# Strand pairing and side-chain fit on a cupin surface

A binder that approaches a β-sheet has two chemical demands to reconcile. Backbone amides and carbonyls need hydrogen-bond partners once they leave water, and the side chains between them need to be covered without being crowded. An 88-residue minibinder faced that problem on a cupin domain-containing protein from Leisingera aquaemixtae.

Target sequence: MPQQGCVEVQNDQFGKEHPWHQHDTDETIVVLNGQLLFYWEGGEAICKSGDVIELPRGVRHGSKASFGDVQYLISFANVDFAR

Starting binder: NNAIARPLTDKGMVRVFKVVAKSVTLAVKNDDEERITQLLNVEVHFAKKSKRVRRMLKKFMKRLMKHASKKAYKVIKKVYKKHKKLFN

A model of the two together, with the target as the first chain:
Amino acid sequence: MPQQGCVEVQNDQFGKEHPWHQHDTDETIVVLNGQLLFYWEGGEAICKSGDVIELPRGVRHGSKASFGDVQYLISFANVDFAR
Amino acid sequence: NNAIARPLTDKGMVRVFKVVAKSVTLAVKNDDEERITQLLNVEVHFAKKSKRVRRMLKKFMKRLMKHASKKAYKVIKKVYKKHKKLFN
């Protein structure tokens, strides 16, 4: 499903997983509430409210609401939010 | 290529505010009440964490209310009133 705005707000219930995939766009993910397990071929992170994930195009990755419900923002803009 | 996960800086929160603000402006133009509320709540989230974002959001919401349709104004004002302590 195309999310063609600048940003999308996602609400994943406990246990929801977006397993290994990739896409040809850069993404930035900002966790708003809860905690998100984010994993990629180079590692993994437990991301909490206020954390940003900078995800270059072509990086295989996945995510899971491993610690309860999680709300996060997906931006399809450049990955320089944390600077 | 690698992914990077880290806490947002205050500068990063200002950047998020600006990116989301573009989408708020479009939602207001389209009288998309649900999306206005959703995105303003994202902005409020960061205004709670950053004094700079708080000041920017206060000015931004006042500007939106000045130029919004009746329909959009009502939604923006409701969010502003709900969080009035944040803006004072």

Nothing here was measured: every structure and every effect on binding came from computational prediction.

In the starting model, a short binder strand paired with target Val52 and Glu54. The binder's first helix rested on target Phe81, and its second crossed target Val9, Val30 and Leu32. Each design was built from the best one so far, called the parent. Substitutions are always in the binder, and the residues they touch belong to the target.

## Design 1: Leu8 to Phe, Ser23 to Glu

Leu8, in the loop after the binder's strand, made a backbone hydrogen bond to target Gly50 and lay against Val52 and Phe81. Ser23, on the first helix, grazed Cys6 and Val7. With Phe and Glu in their places, predicted binding was greatly reduced, and the parent stayed.

Phe8 kept the old contacts and reached Val30, while Glu23 pressed on Gly5 through Val7. The added contacts did not explain the loss, although a crowded ring or a partly buried carboxylate could have contributed.

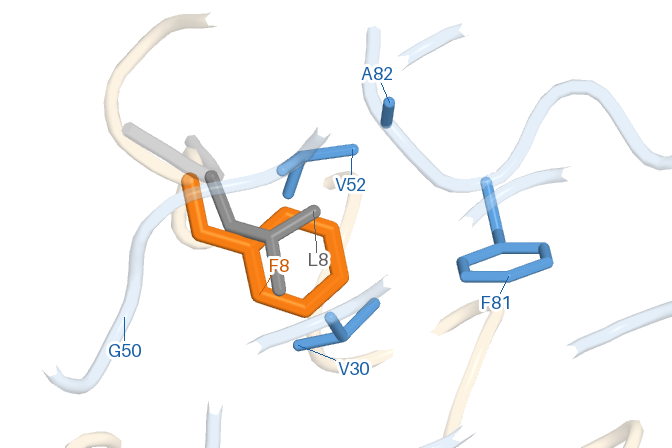
Leu8 to Phe near target Val30, Gly50, Val52 and Phe81, with the old side chain gray, the new one orange and target residues blue. The close-ups each come from a single predicted structure, whose polar contacts are dashed; the description keeps to bonds found in a majority of the models.

## Design 2: Asn2 to Gln, Ala3 to Thr, Ala5 to Glu, Leu8 to Tyr

Asn2 hydrogen-bonded to target Trp40, which Ala3 also touched. Ala5, on the strand, brushed Ala45, Cys47, Val52 and Ile53, and Leu8 sat by Val52 and Phe81. The design scored far below the parent and was dropped.

It had no reliable placement on the target. Glu5 would have brought charge into nonpolar surroundings, and Tyr8 was another bulky ring, but neither effect was isolated.

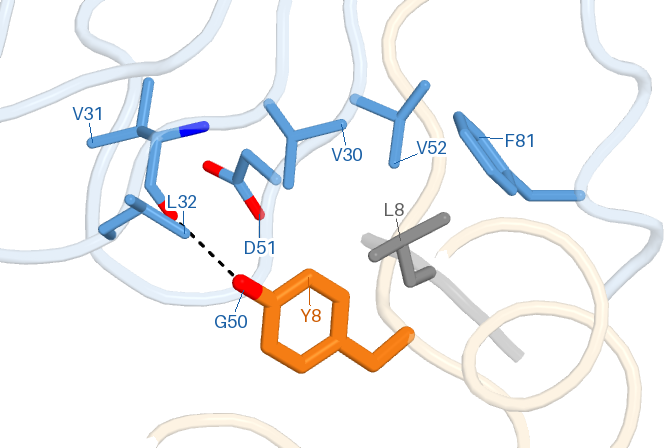
Leu8 to Tyr beside target Val30, Leu32, Gly50, Val52 and Phe81.

## Design 3: Val19 to Ile, Leu39 to Ser

Val19, on the first helix, touched target Phe81, and Leu39, on the second, skimmed Val7 and Val9. This variant was predicted to bind much more weakly and was not kept.

Ile19 lay against Val79 instead, and Ser39 had no lasting partner. Binder Arg35 gained a salt bridge to target Glu8, while binder His45 lost its hydrogen bond to the backbone of target Leu32. Removing the leucine may have loosened the second helix's seating.

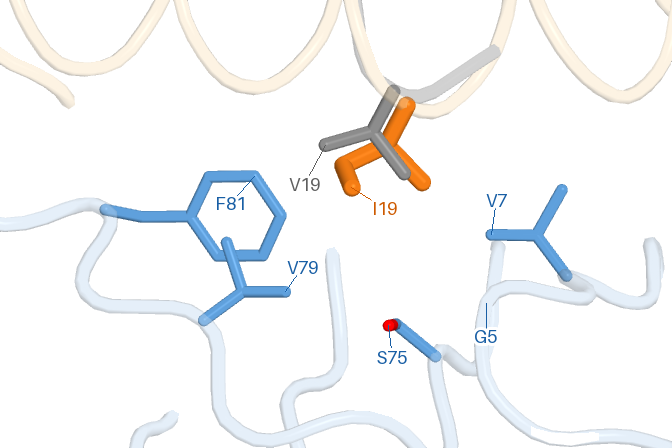
Val19 to Ile among target Val7, Ser75, Val79 and Phe81.

## Design 4: Ala3 to Ile, Val79 to Ile

Ala3 touched only target Trp40, and the binder's own Val79, on its fourth helix, lay away from the interface. Predicted binding was essentially unchanged, so the parent remained.

Ile3 extended to Leu55 and Val59, and Ile79 still touched nothing consistently. Binder Val20 picked up target Leu73, but Asn2 lost its hydrogen bond to Trp40, so gains and losses may have cancelled.

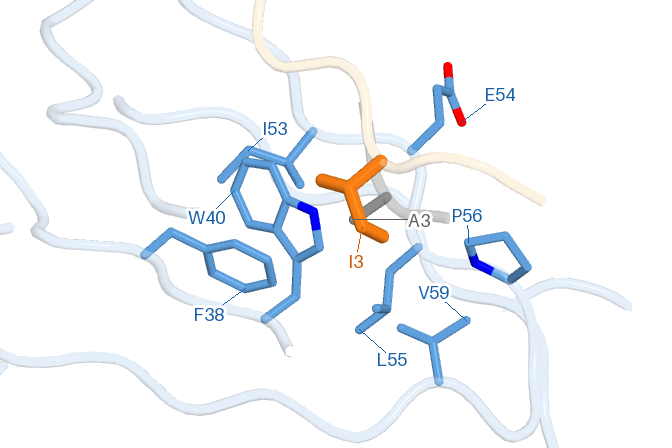
Ala3 to Ile facing target Phe38, Trp40, Leu55 and Val59.

## Design 5: Arg6 to Ile, Val16 to Ile

Arg6 paired through its backbone with target Val52, touched Ala82 and sat near the like charge of Arg83. Val16, on the first helix, leaned on Phe81. The double isoleucine variant scored far below the parent and was set aside.

Ile6 kept the pairing and the Ala82 contact without the charge, and Ile16 added Val30. Nothing in these contacts accounted for the drop.

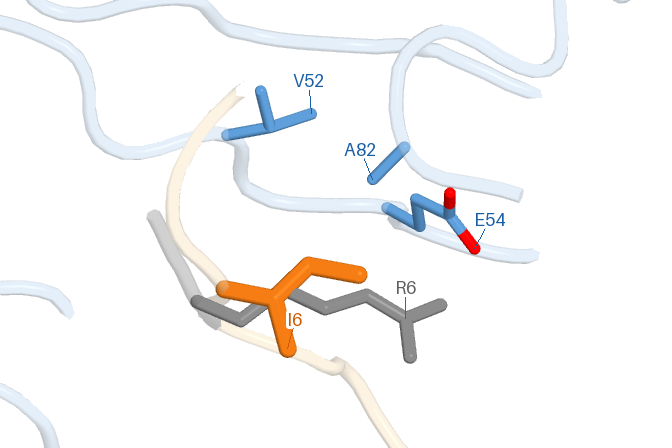
Arg6 to Ile near target Val52, Glu54 and Ala82.

## Design 6: Ala5 to Asp, Arg6 to Tyr, Arg15 to Lys, Arg35 to Glu

Ala5 and Arg6 lay along target Val52 and Ile53. Arg15 formed a salt bridge with Asp80 and touched Phe81, while Arg35 hydrogen-bonded to the backbone of Val7. Predicted binding was sharply reduced, and the parent stood.

The model could not dock this binder with confidence. Asp5 was a plausible cause, since aspartate favors neither strands nor nonpolar neighbors, though the other substitutions may have shared the blame.

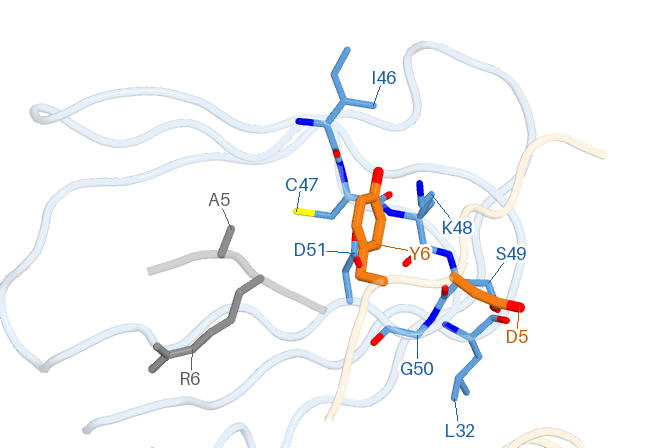
Arg6 to Tyr and Ala5 to Asp, laid onto the parent's pose, with target Cys47, Ser49, Gly50 and Asp51.

## Design 7: Asn1 to His, Val16 to Pro, Ser23 to Ile, Arg35 to Leu

Asn1 rested on target Pro56 and Val16 on Phe81. Ser23 and Arg35 both approached Val7. The resulting binder was predicted to bind far more weakly and was discarded.

No dependable complex emerged. Proline lacks the amide hydrogen a helix needs, so Pro16 may have distorted the segment covering Phe81.

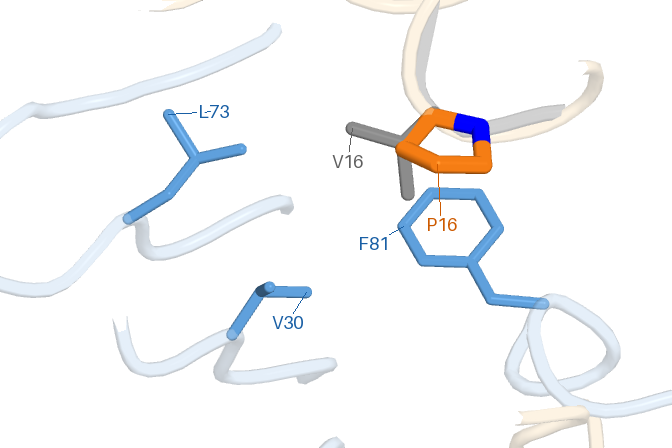
Val16 to Pro, laid onto the parent's pose, near target Val30, Leu73 and Phe81.

## Design 8: Leu8 to Arg, Arg15 to Lys, Ser23 to Ala, Arg35 to Tyr

Leu8 and Arg15 both touched target Phe81, with Arg15 also bridging to Asp80, and Ser23 and Arg35 lay by Val7. This combination scored well below the parent, by a large margin, and went no further.

The binder shifted. Its strand lost the pairing of Ile4 with target Glu54 and of Arg6 with target Val52, and binder Ala3 paired with Glu54 instead. Arg8 had no stable contact, Lys15 bridged to Glu54, Ala23 grazed Val7 and Leu73, and Tyr35 lay on Val9. Putting a charge in place of the nonpolar Leu8 probably helped the strand slip.

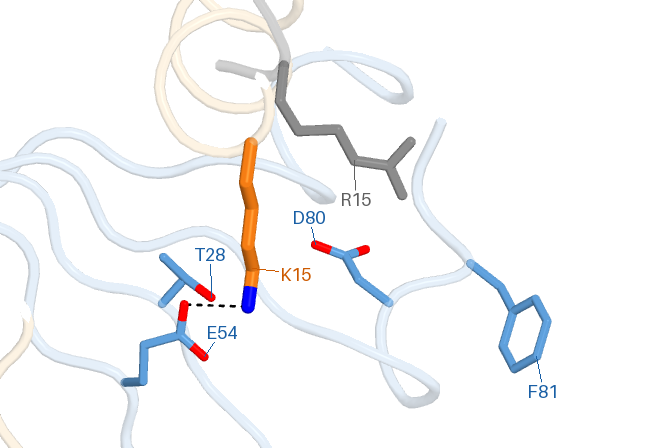
Arg15 to Lys with target Glu54, Asp80 and Phe81.

## Design 9: Ala3 to Met, Ala5 to Val, Arg6 to Ala, Val19 to Gln

Ala3 touched target Trp40, Ala5 only just reached Ile53 and its neighbors, Arg6 sat near Arg83, and Val19 lay on Phe81. Predicted binding was improved, and this design became the parent.

Met3 spread over Phe38, Trp40, Leu55 and Pro56, and Val5 settled against Trp40 and Ile53. Ala6 retained the backbone bond to Val52, and Gln19 touched Val79. Binder Val20 gained target Leu73, while Asn2 gave up its bond to Trp40. Better cover of the aromatic patch and relief of charge repulsion were both reasonable explanations, but could not be separated.

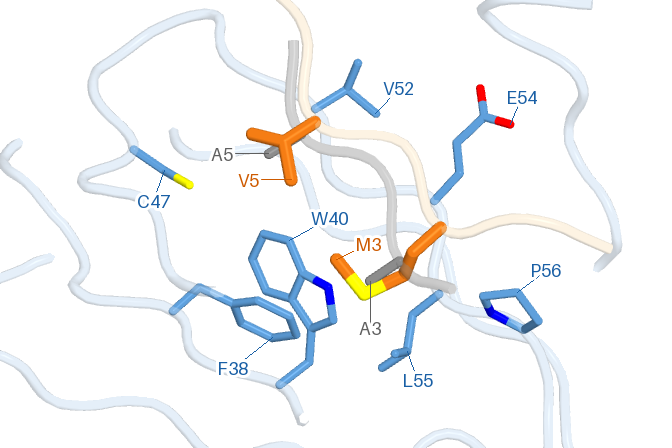
Ala3 to Met and Ala5 to Val against target Phe38, Trp40, Leu55 and Pro56.

## Design 10: Gln38 to Arg, Val42 to Ile

On the second helix, Gln38 lay on target Val9 and Val42 on Leu32. The pair greatly reduced predicted binding and was not carried forward.

Arg38 found no persistent partner. Ile42 touched both Val9 and Leu32, but binder Val20 came off target Leu73. The larger side chains may have disturbed how the two helices sat together on the sheet.

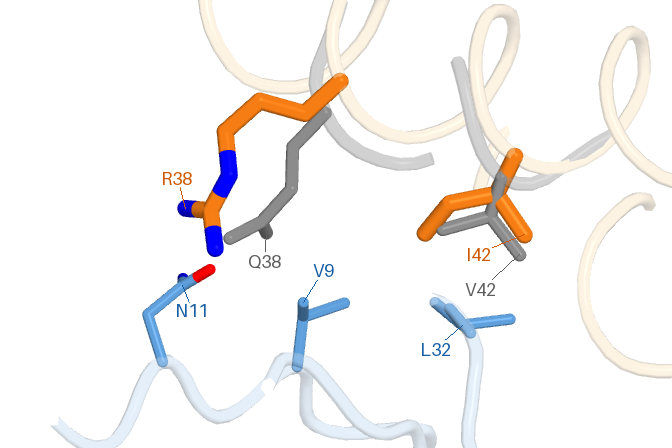
Val42 to Ile and Gln38 to Arg near target Val9, Asn11 and Leu32.

## Design 11: Asn1 to Glu, Ser23 to Pro, Leu26 to Gln, Phe46 to Trp

Asn1 touched target Pro56. In this parent, Ser23 hydrogen-bonded to the backbone of Gly5, Leu26 covered Gln3 and Gln4, and Phe46 covered Val30 and Leu32. The variant scored far below the parent, which was retained.

Glu1 stayed on Pro56 and Trp46 added Gly50. Pro23, however, lost the hydrogen bond, and Gln26 left the target. A proline within the helix probably weakened its hold on the target's N-terminal segment.

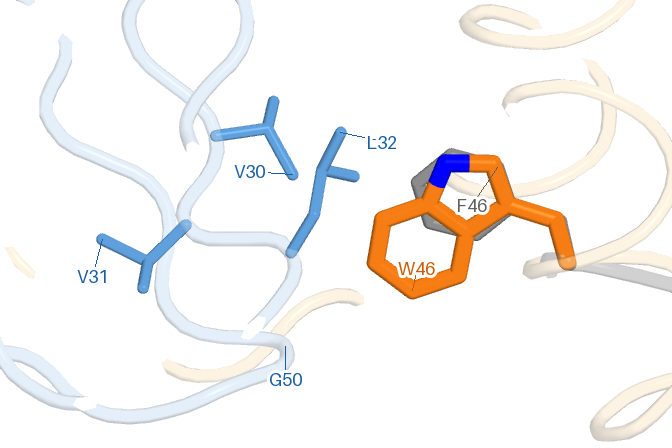
Phe46 to Trp over target Val30, Leu32 and Gly50.

## Design 12: Leu8 to Ile, His45 to Phe

Leu8 bonded to the backbone of target Gly50 and touched Val52 and Phe81, while His45, on the second helix, rested on Leu32. This design was predicted to bind more tightly and took over as the parent.

Ile8 kept those contacts and also fitted against Gly50, and Phe45 stayed on Leu32. Next to Ile8, binder Thr9 gained hydrogen bonds to the backbone of target Phe81. The branched residue may have settled the loop, and a nonpolar ring may have suited Leu32 better than histidine did.

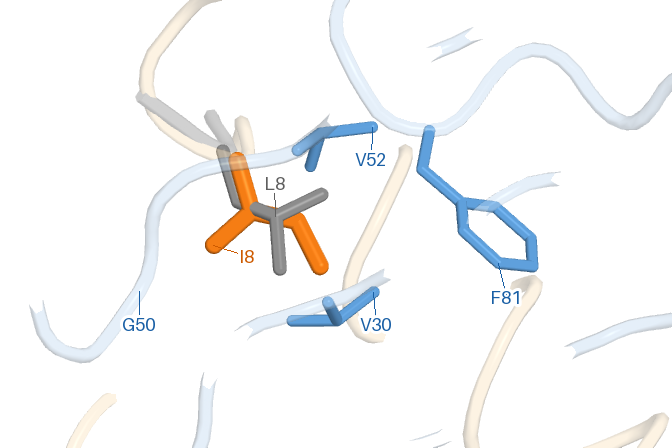
Leu8 to Ile among target Val30, Gly50, Val52 and Phe81.

## Design 13: Ile4 to Asn, Thr9 to Met, Ser23 to Phe, Leu39 to Gln

Ile4 paired with target Glu54, and Thr9 bonded to Phe81 and touched Ala82 and Arg83. Ser23 bonded to Gly5, and Leu39 skimmed Val7 and Val9. Predicted binding was reduced, and the parent was kept.

Asn4 preserved the pairing, but Met9 merely brushed Ala82. Phe23 traded its hydrogen bond for contact with Gly5 through Val7, and Gln39 bonded to the Val7 backbone as binder Arg35 let go. Losing the two small hydroxyl side chains was a likely cost.

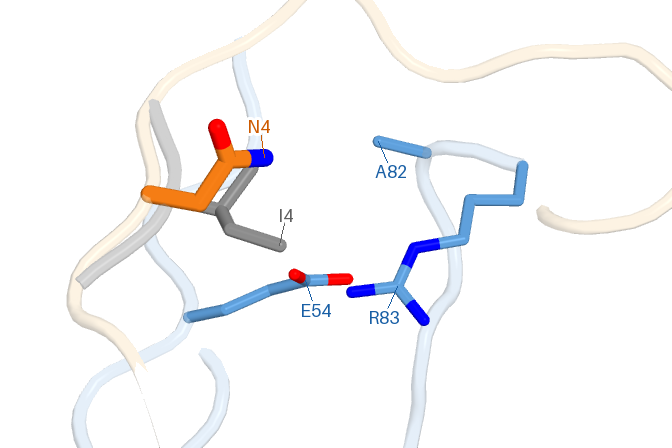
Ile4 to Asn near target Glu54, Ala82 and Arg83.

## Design 14: Met3 to Leu, Gln19 to His, Gln38 to Glu, Tyr73 to Arg

Met3 filled the patch around target Trp40, Gln19 now hydrogen-bonded to Ser75, and Gln38 lay on Val9. Binder Tyr73, on the fourth helix, was outside the interface. The design scored about level with the parent and did not replace it.

Leu3 covered less but held Phe38, Trp40 and Pro56. His19 kept the Ser75 bond, Glu38 stayed on Val9, and Arg73 remained clear of the target. The central contacts had apparently survived.

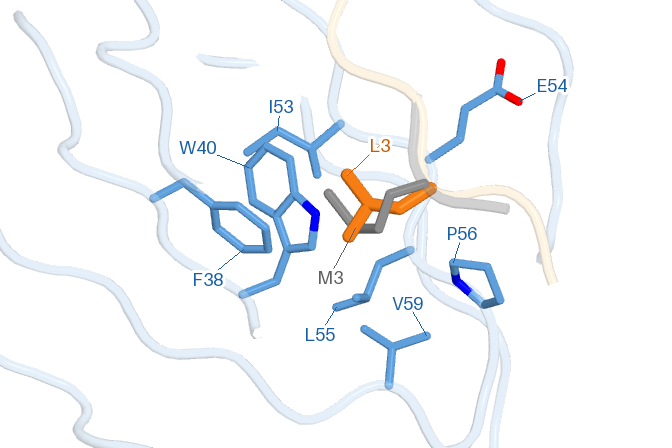
Met3 to Leu beside target Phe38, Trp40, Leu55 and Pro56.

## Design 15: Gln19 to His, Tyr73 to Lys

Gln19 bonded to target Ser75 and touched Val79, whereas binder Tyr73 had no regular partner. Predicted binding was effectively unchanged, leaving the parent in place.

His19 bonded to Ser75 and the Gly5 backbone and touched Phe81, while Lys73 made no stable contact. Histidine and glutamine, both able to donate and accept hydrogen bonds, seemed interchangeable here.

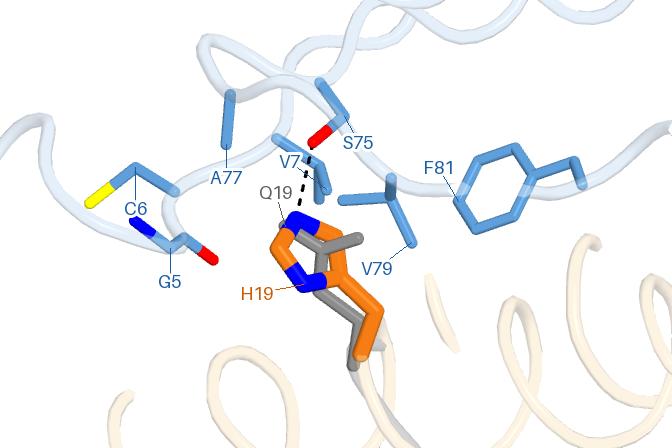
Gln19 to His among target Gly5, Ser75, Val79 and Phe81.

## Design 16: Ile4 to Met, Ala6 to Asp, Ile8 to Thr, Gln38 to Arg

Ile4, Ala6 and Ile8 made backbone bonds to target Glu54, Val52 and Gly50, respectively, and Gln38 touched Val9. Predicted binding fell steeply, so the design was dropped.

Its position on the target was uncertain. Asp6 may have destabilized the strand, Thr8 offered less nonpolar surface, and Arg38 had already accompanied a large loss in design 10.

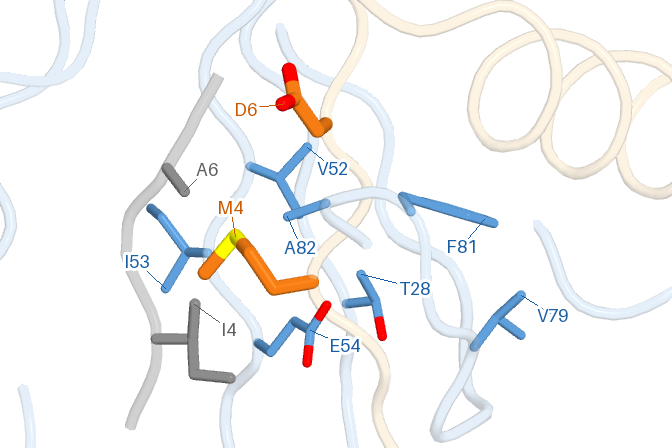
Ile4 to Met and Ala6 to Asp, laid onto the parent's pose, along target Val52, Ile53 and Glu54.

## Design 17: Met3 to Leu, Arg15 to Lys, Leu26 to Met, Phe45 to Ile

Met3 lay in the target's Trp40 patch, and Arg15 touched Val79 and Phe81 and bonded to the Asp80 backbone. Leu26 touched Gln4, and Phe45 touched Leu32. The variant was predicted to bind about as tightly as the parent, which stayed.

Leu3 again held the core of its patch, Lys15 formed a salt bridge with Asp80, and Met26 drifted off the target. Ile45 remained on Leu32, suggesting that this position did not require a ring.

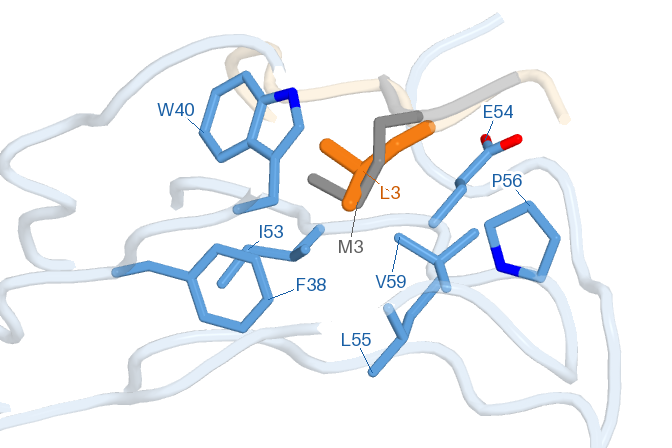
Met3 to Leu with target Trp40, Ile53, Pro56 and Val59.

## Design 18: Arg35 to Ala, Leu39 to Phe

Arg35 bonded to the backbone of target Val7, and Leu39 made glancing contact with Val7 and Val9. The design scored much the same as the parent and was not adopted.

Ala35 lost contact, Phe39 lay on Val9, and binder Ile8 reached target Val30. Either the arginine's bond mattered little or the new packing made up for it.

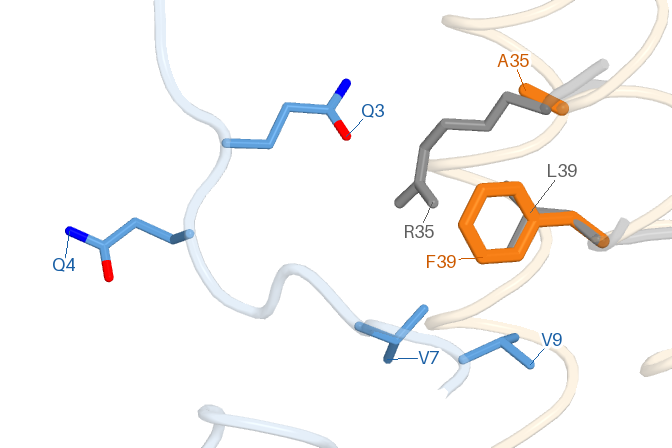
Leu39 to Phe and Arg35 to Ala near target Gln4, Val7 and Val9.

## Design 19: Ile8 to Leu, Val16 to Ile

Ile8 touched target Gly50, Val52 and Phe81, and Val16 also touched Phe81. Predicted binding showed no real change, and the parent held.

Leu8 kept the Gly50 bond and lay on Val30 and Val52, while Ile16 stayed on Phe81. This tolerance hinted that Phe45 had mattered in design 12 and that Ile6 had been the liability in design 5, although the differing backgrounds left both inferences open.

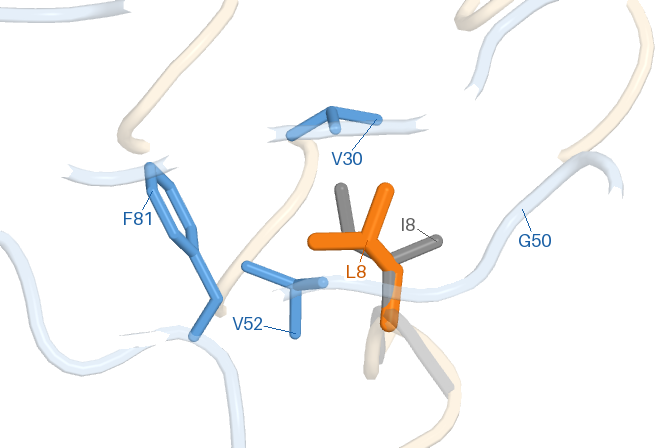
Ile8 to Leu near target Val30, Gly50, Val52 and Phe81.

## The final binder

Design 12 was the best overall, scoring above the starting binder with a confidently modelled interface. It carried Ala3 to Met, Ala5 to Val, Arg6 to Ala, Leu8 to Ile, Val19 to Gln and His45 to Phe.

Final sequence: NNMIVAPITDKGMVRVFKQVAKSVTLAVKNDDEERITQLLNVEVFFAKKSKRVRRMLKKFMKRLMKHASKKAYKVIKKVYKKHKKLFN

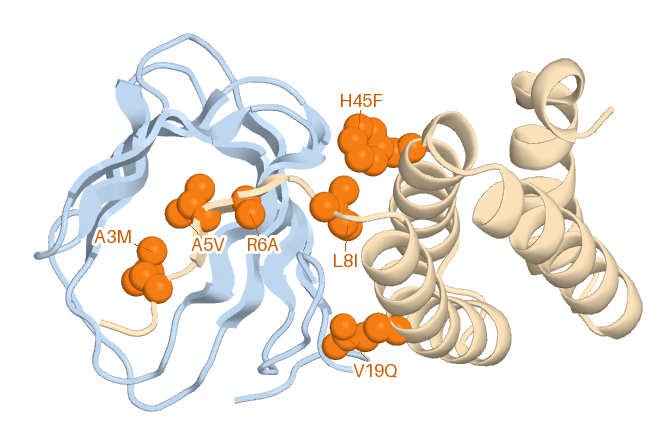
The final complex, with the target pale blue, the binder pale orange and side chains that differ from the start shown as orange spheres.

## What the target asks of a binder

The predictions favored a binder whose residues 4, 6 and 8 paired with the backbone of target Glu54, Val52 and Gly50. Around that pairing they favored Met or Leu at 3 and Val at 5 to cover the target's Trp40 patch, a small Ala at 6, and Ile or Leu at 8 beside target Val52. Thr9 tied the loop to the backbone of target Phe81.

On the helices, the preferred pattern was Arg or Lys at 15 near target Asp80, Val or Ile at 16 on Phe81, Gln or His at 19 for Ser75, and Ser at 23 for the Gly5 backbone. Phe or Ile at 45, together with Phe46, covered target Leu32 and Val30.

The predictions disfavored designs with acidic residues at binder positions 5 or 6, aromatic or polar residues at 8, proline in the first helix, Arg at 38, or any of the tested replacements for Ser23. Each of these came with other substitutions, so they were cautions and not isolated effects. Extra contacts alone were a poor guide to predicted binding.